# Side-chain edits to a minibinder against a Blautia sigma-70 region 2 protein

A tyrosine near the end of the target chain offered a binder two kinds of chemistry: a flat ring to lean against and a hydroxyl for hydrogen bonding. The target was an RNA polymerase sigma-70 region 2 domain-containing protein from Blautia, and the binder was a 70-residue miniprotein with two helices. All structures and binding outcomes here came from computation, not experiment.

Target sequence: MTEEKFREIFHQYYRLVMKAAYCVLYDADLSQDICQETFLTFLEKVDTVDTTRFAEWFAVCSRRKAIDYCKKAYQVHEVVTADRAEKEDTDKMTQKKDSGGKSTGYYNDDMAQMMVHKEFTGKILNSLKTKNIDWYEIVMRTYVMGENDEEIARALGITIGNVRTKRHRMMEWLKQRYQSEYDSL

Starting binder sequence: SPILKELDDQINDNKEKIAKIKFELWKDKDKLSDKEKKEKRELISEYLEIIIILNLMKFEALVKFLPNGQ

Co-folded model of the target and the binder:
Amino acid sequence: MTEEKFREIFHQYYRLVMKAAYCVLYDADLSQDICQETFLTFLEKVDTVDTTRFAEWFAVCSRRKAIDYCKKAYQVHEVVTADRAEKEDTDKMTQKKDSGGKSTGYYNDDMAQMMVHKEFTGKILNSLKTKNIDWYEIVMRTYVMGENDEEIARALGITIGNVRTKRHRMMEWLKQRYQSEYDSL
Amino acid sequence: SPILKELDDQINDNKEKIAKIKFELWKDKDKLSDKEKKEKRELISEYLEIIIILNLMKFEALVKFLPNGQ
């Protein structure tokens, strides 16, 4: 397995792995953790994976890891939630003197602009979760997971028409609520 | 849609960085210290977060261009 070949495989199957985990976990951060584990497992077993069945292998591996996580659900979930809450309470002012972006690839673009979009996106996602959980799921499944309307409808247990109506109403609500703040970015 | 293309290019850039680091973690696992492994995993997590933000910036662009007045 060469680095170049692995990069091709990662690009090709990243979204499939994310989708397979998310349909079990309904959590993007947890799905990314499963994604990391799935590709590490692939590299460990690369000599045994049938190259004609990568899609099946990745989907099955990712779903299995996500299900195993759910079997540990309350213990692992509560620990992750508590740890994440502590990290959010971590005083960011203590990181003020970071002596460098020596991890240079992380800052190839305007870092100040990326931080502004990160904060604005966080506000939008929190507002959607509070306002309408189906709206939040539609955003995550459409833009992060790459699901189409049929896949979203199946996942949410609603019709394709309902997905489209909910998306339209969500976009109108967001436009009215956040237009001025978005324009100032 | 030049803005959407630029966002897609940045997403692919971050995927390239993640894949490279994941491969290094596998290839050099016996040569890397526990500290180096942790630093690499944290860097991967940062790039993954950036990918989510970039995908959501594509969504932000669509909200910006919605017709006003409905």

Each round edited the current lead, meaning the best binder so far, and was judged against it.

## Round 1: glutamate 16 to aspartate and tryptophan 26 to lysine

Changing glutamate 16 to aspartate and tryptophan 26 to lysine was predicted to be damaging. The binder's first helix had one acid shortened and a large ring replaced by a positive charge. Neither version could be placed reliably on the target, and neither edit could be blamed alone.

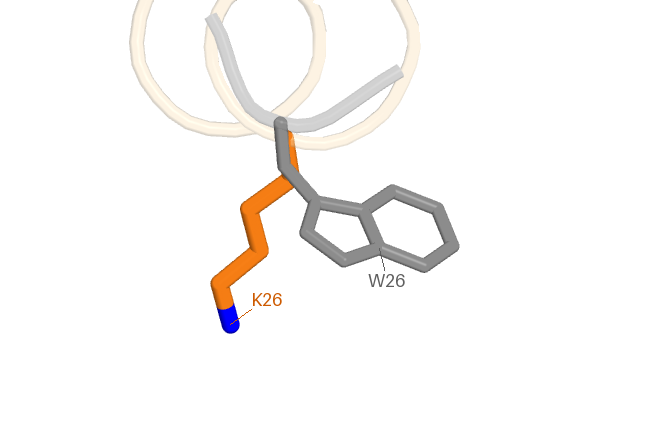
Tryptophan 26 to lysine, with the old side chain gray and the new one orange; target residues, blue in close-ups, were too distant to draw. In every panel, a dashed line is a polar contact in that particular model; the description keeps to bonds found in a majority of the models.

## Round 2: leucine 48 to lysine

Predicted binding was weaker after the edit of leucine 48 to lysine. A charge replaced a nonpolar group in the binder's second helix, which may have cost some packing, but no dependable contacts were available to confirm it.

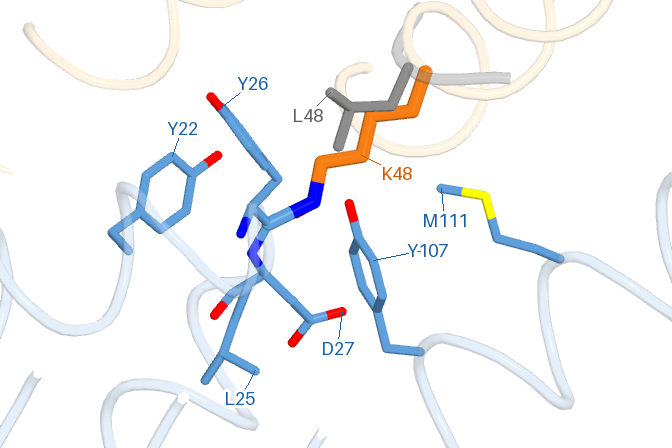
Leucine 48 to lysine, with target residues including Tyr22, Tyr26 and Tyr107.

## Round 3: lysine 17 to methionine

The edit of lysine 17 to methionine was predicted to be tolerated, with no gain, and was not kept. Removing this charge from the first helix left the binder's placement uncertain.

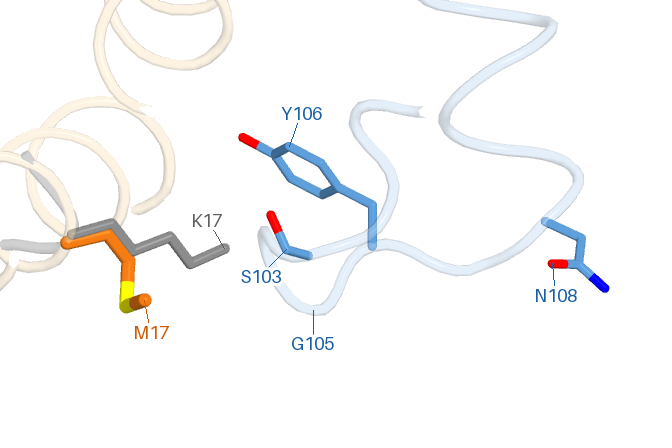
Lysine 17 to methionine, with target Ser103, Gly105, Tyr106 and Asn108.

## Round 4: leucine 56 to lysine

Switching leucine 56 to lysine, in the second helix, was expected to hurt. Lysine is much costlier than leucine to shield from water, a plausible reason, although the models were too uncertain to show whether it was buried.

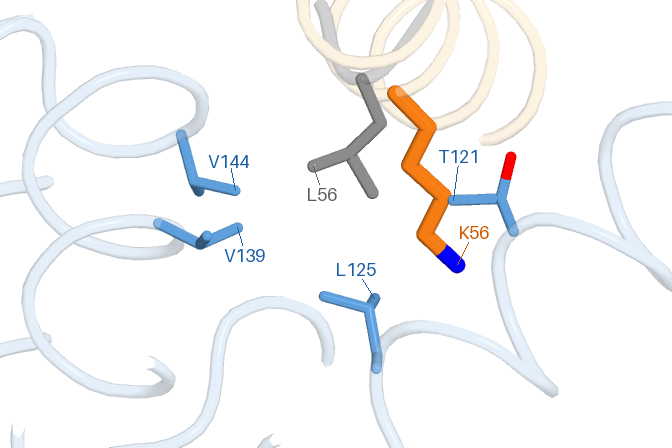
Leucine 56 to lysine, with target Thr121, Leu125, Val139 and Val144.

## Round 5: valine 63 to glutamate

The modelled interface deteriorated on changing valine 63 to glutamate. A compact nonpolar side chain late in the second helix became a longer acid. With no trustworthy arrangement of the two chains, the cause stayed open.

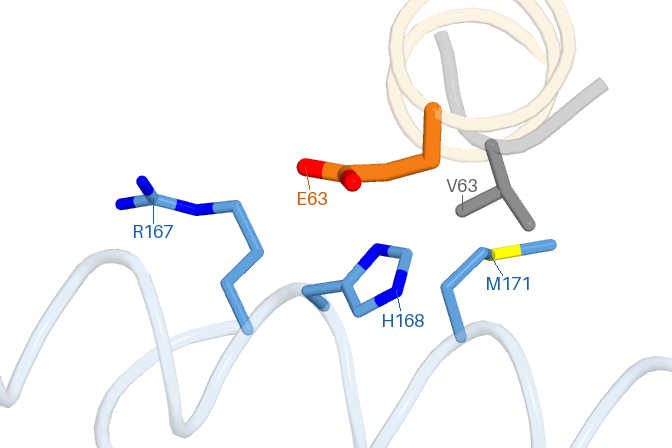
Valine 63 to glutamate, with target Arg167, His168 and Met171.

## Round 6: lysine 20 to phenylalanine

Changing lysine 20 to phenylalanine made predicted binding weaker. The first helix traded a flexible, charged chain for an aromatic ring. Contacts could not be assigned, but extra hydrophobic surface was evidently no automatic benefit.

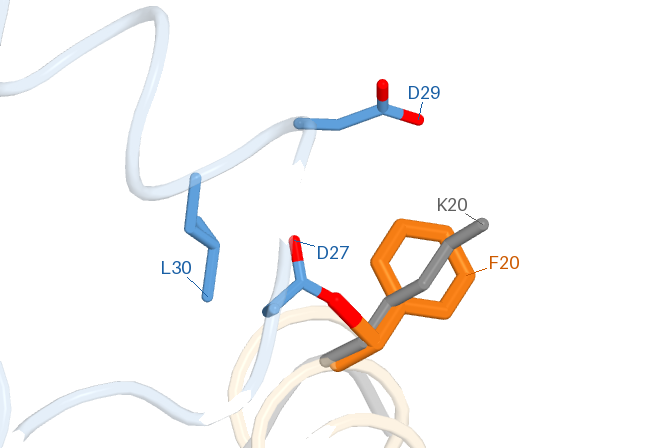
Lysine 20 to phenylalanine, with target Asp27, Asp29 and Leu30.

## Round 7: phenylalanine 59 to tyrosine

The edit of phenylalanine 59 to tyrosine was predicted to be damaging. It added only a hydroxyl to a ring in the second helix. Such a group is costly if buried without a partner, though the unsettled models could not test that idea.

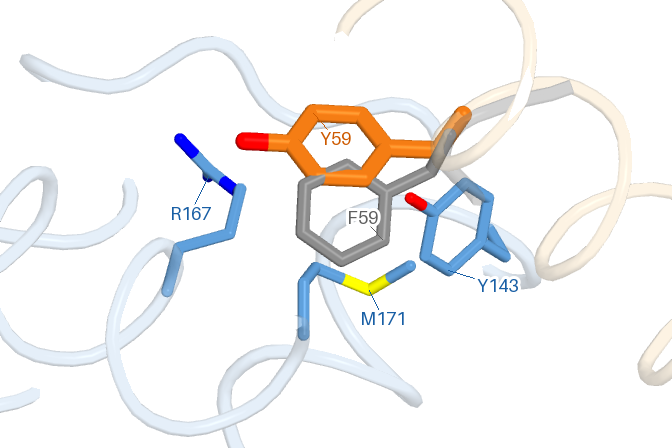
Phenylalanine 59 to tyrosine, with target Tyr143, Arg167 and Met171.

## Round 8: phenylalanine 23 to asparagine

Converting phenylalanine 23 to asparagine was expected to hurt. A small polar amide offered the first helix less packing surface than the ring had, but no reliable contact tied the loss to the target.

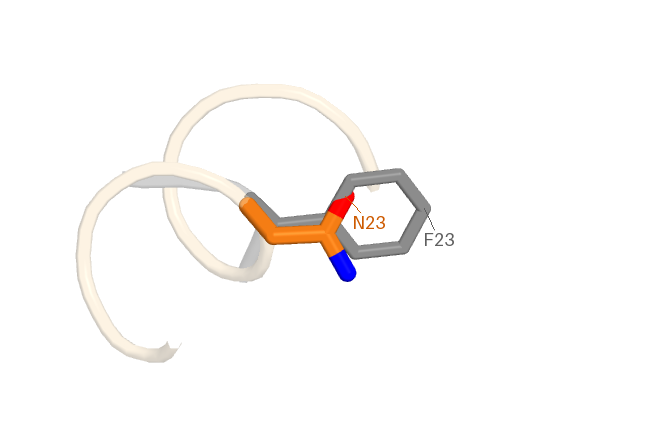
Phenylalanine 23 to asparagine, with no target residue near enough to draw.

## Round 9: glutamine 70 to asparagine

Predicted binding was essentially unchanged by editing glutamine 70 to asparagine. The binder's last residue, in a loop, kept its amide on a shorter chain. Placement remained doubtful, and the edit was set aside.

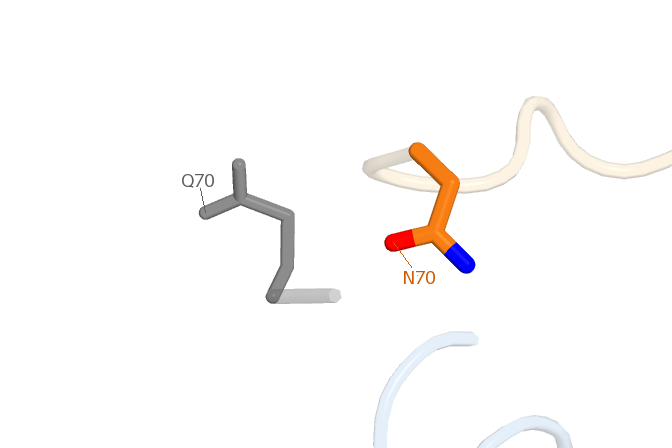
Glutamine 70 to asparagine, with no target residue within drawing range.

## Round 10: lysine 17 to glutamate

Changing lysine 17 to glutamate was predicted to be tolerated, without benefit. Positive, neutral and negative side chains had now fared alike here, suggesting that the position mattered little while the binder lacked a clear placement. The starting design remained the current lead.

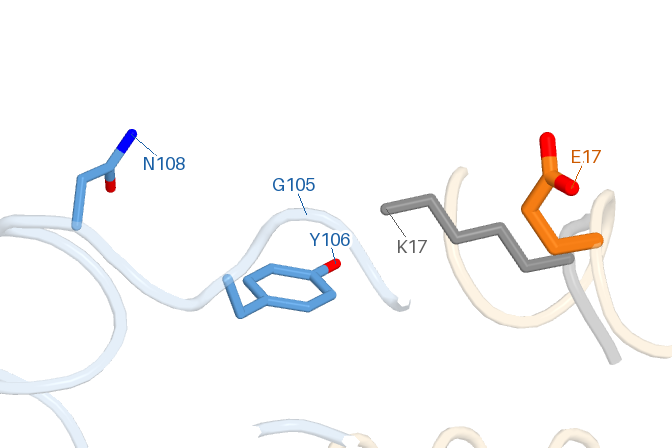
Lysine 17 to glutamate, with target Gly105, Tyr106 and Asn108.

## Round 11: lysine 64 to phenylalanine

The modelled interface improved greatly with the edit of lysine 64 to phenylalanine, and this variant became the current lead. Where no contacts had been dependable before, the new ring on the second helix settled against target Phe120, Leu174, Lys175, Tyr178, Gln179 and Tyr182. The residue also made a backbone hydrogen bond with target Gln179.

Aromatic rings and a leucine make this patch largely nonpolar. Covering it with an uncharged side chain probably helped hold the binder in one orientation.

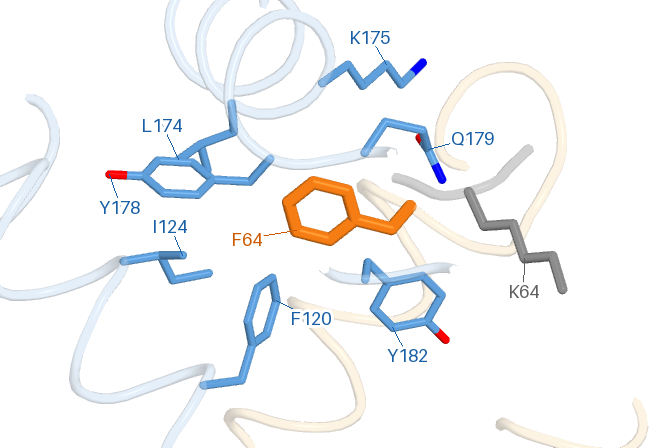
Lysine 64 to phenylalanine, with target residues including Phe120, Leu174, Tyr178 and Tyr182.

## Round 12: glutamate 16 to aspartate

The edit of glutamate 16 to aspartate was predicted to be advantageous and was carried forward. Binder Glu16 had made no consistent contact with the target. Asp16 lay against target Arg7, formed a salt bridge with it and hydrogen-bonded to target His11.

With one methylene fewer, aspartate probably held the same charge in a more useful place. This cast suspicion on the tryptophan edit in round 1, although that binder also lacked Phe64, so the comparison was imperfect.

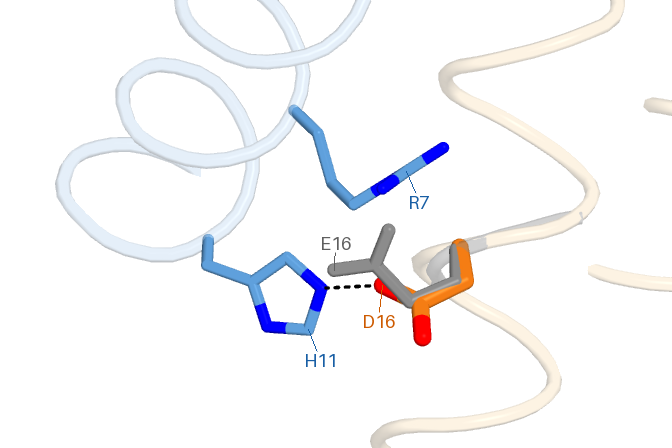
Glutamate 16 to aspartate, with target Arg7 and His11.

## Round 13: aspartate 16 to alanine

Trimming aspartate 16 to alanine made predicted binding weaker, so the aspartate stayed. Alanine still touched target Arg7 but lost the salt bridge and the hydrogen bond to target His11, suggesting that a well-placed carboxylate mattered more than simple contact.

Elsewhere, binder Asn12 and Leu56 lost their packing with target His11 and Leu125, respectively, and binder Leu48 lost its backbone hydrogen bond with target Gln32. Binder Lys22 gained a hydrogen bond to the backbone of target Cys35.

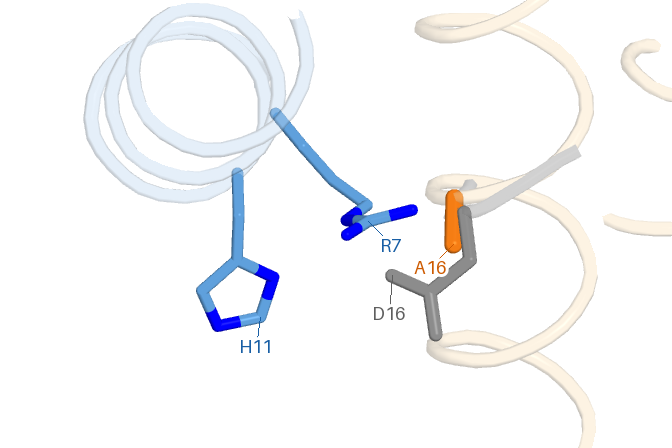
Aspartate 16 to alanine, with target Arg7 and His11.

## Round 14: glutamate 60 to valine and phenylalanine 64 to lysine

Together, glutamate 60 to valine and phenylalanine 64 to lysine were predicted to be tolerated, but brought no gain and were not kept. On the second helix, binder Val60 retained packing against target Phe120 and Tyr182 while giving up the glutamate's hydrogen bonds to target His117 and Thr121. Of the ring's packing partners, binder Lys64 kept only target Tyr182, and its backbone hydrogen bond moved from target Gln179 to Lys175.

Binder Ile53, Met57 and Phe59 gained contacts with target His117, Thr121 and Met171, respectively, while binder Asn55 and Phe65 parted from target Tyr143 and Tyr182. Given round 11, the even result was surprising. Valine or the shifted packing may have compensated, or binder Asp16 may have made the ring less necessary; the paired edits could not settle this.

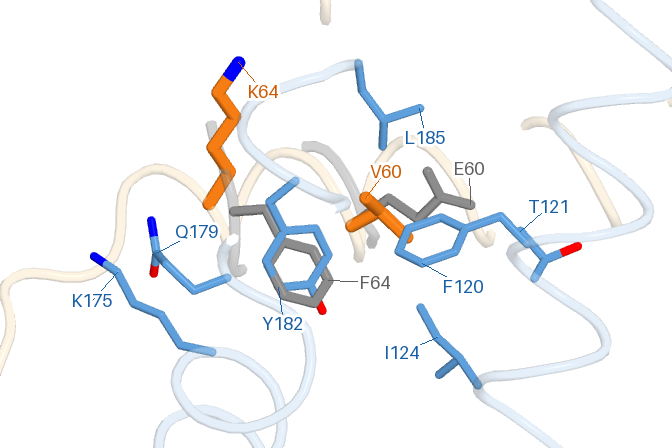
Glutamate 60 to valine and phenylalanine 64 to lysine, with target residues including Phe120, Thr121, Lys175 and Tyr182.

## Round 15: lysine 20 to leucine

Changing lysine 20 to leucine was expected to hurt, and the edit was dropped. Binder Lys20 had rested against target Glu3, whereas leucine found no lasting partner. The backbone hydrogen bond between binder Leu48 and target Gln32 also disappeared.

Both nonpolar replacements at this position had fared poorly. A positive, water-compatible side chain probably suited the nearby acid better, although no salt bridge was modelled.

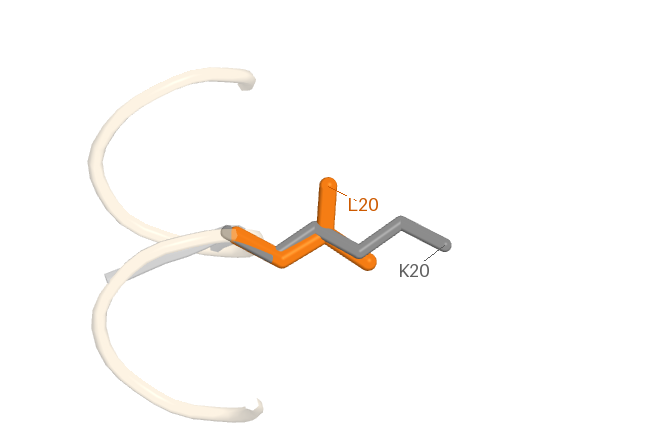
Lysine 20 to leucine, with no target residue close enough to appear.

## Round 16: lysine 22 to methionine and isoleucine 44 to valine

With lysine 22 to methionine and isoleucine 44 to valine, predicted binding was stronger, and both edits entered the current lead. On the first helix, binder Met22 kept the lysine's packing against target Phe6, Phe10, Gln36 and Phe39 and added Leu40, but lost a hydrogen bond to the Gln36 backbone. On the second, binder Val44 touched target Gln36 as isoleucine had. Binder Leu25 also reached target Leu40, while binder Asn55 left target Tyr143.

Methionine offers much of lysine's reach without its charge, which plausibly suited this phenylalanine-rich surface. Neither edit was tried alone, however, so the gain belonged to the pair.

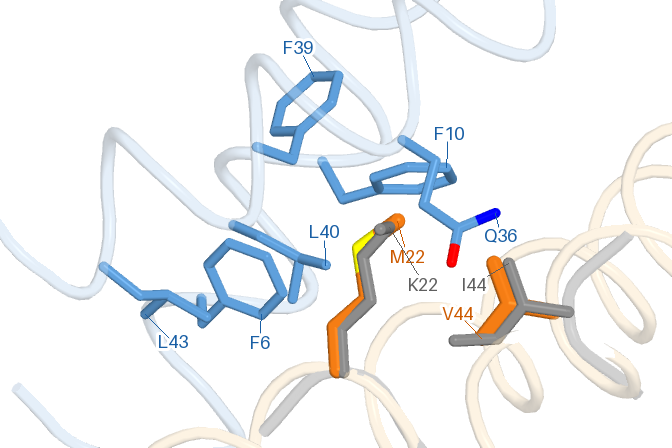
Lysine 22 to methionine and isoleucine 44 to valine, with target residues including Phe6, Phe10, Gln36, Phe39 and Leu40.

## Round 17: phenylalanine 64 to methionine

Editing phenylalanine 64 to methionine left predicted binding about the same, so phenylalanine stayed. Methionine still met target Tyr178, Gln179 and Tyr182 but no longer packed against Phe120, Ile124, Leu174 or Lys175. Its backbone hydrogen bond went to target Lys175 in place of Gln179.

Binder Glu60 gained packing with target Thr121, Ile124 and Tyr182, perhaps making up the difference, while binder Ile50 lost touch with target Met114.

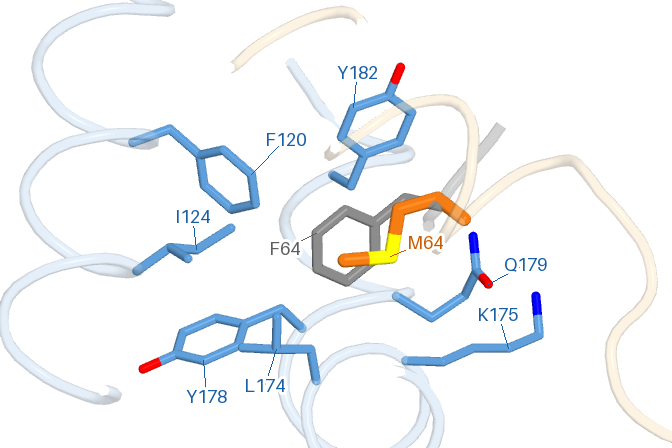
Phenylalanine 64 to methionine, with target residues including Phe120, Lys175, Tyr178 and Tyr182.

## The resulting design

The best design overall came from round 16, with predicted binding far stronger than at the start. It carried glutamate 16 to aspartate, lysine 22 to methionine, isoleucine 44 to valine and lysine 64 to phenylalanine.

Final binder sequence: SPILKELDDQINDNKDKIAKIMFELWKDKDKLSDKEKKEKRELVSEYLEIIIILNLMKFEALVFFLPNGQ

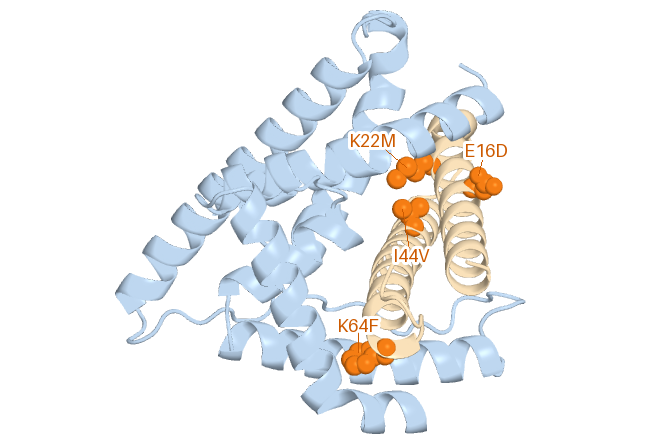
The whole final complex, with the target pale blue, the binder pale orange and side chains that differ from the start as orange spheres.

## What this target wants from a binder

Along the binder's second helix, the predictions favored nonpolar coverage. Phenylalanine at position 64, facing target Phe120, Leu174, Tyr178 and Tyr182, gave the largest gain, although methionine later served about as well, as did lysine paired with Val60. In the final model, binder Leu48 met target Tyr14, binder Leu56 met target Leu125 and Val144, and binder Phe59 and Val63 met target Leu174. Charges at binder positions 48, 56 and 63 and a hydroxyl at 59 were disfavored, though tested only before the placement was clear.

Along the first helix, the predictions favored a short acid at position 16 beside target Arg7 and His11, lysine at 20 near target Glu3, and phenylalanine at 23 against target Phe6. They also favored methionine at 22 among the target's phenylalanines, together with valine at 44 on the other helix. They argued against lengthening or removing the acid at 16, making position 20 nonpolar, or replacing the ring at 23 with a small polar group.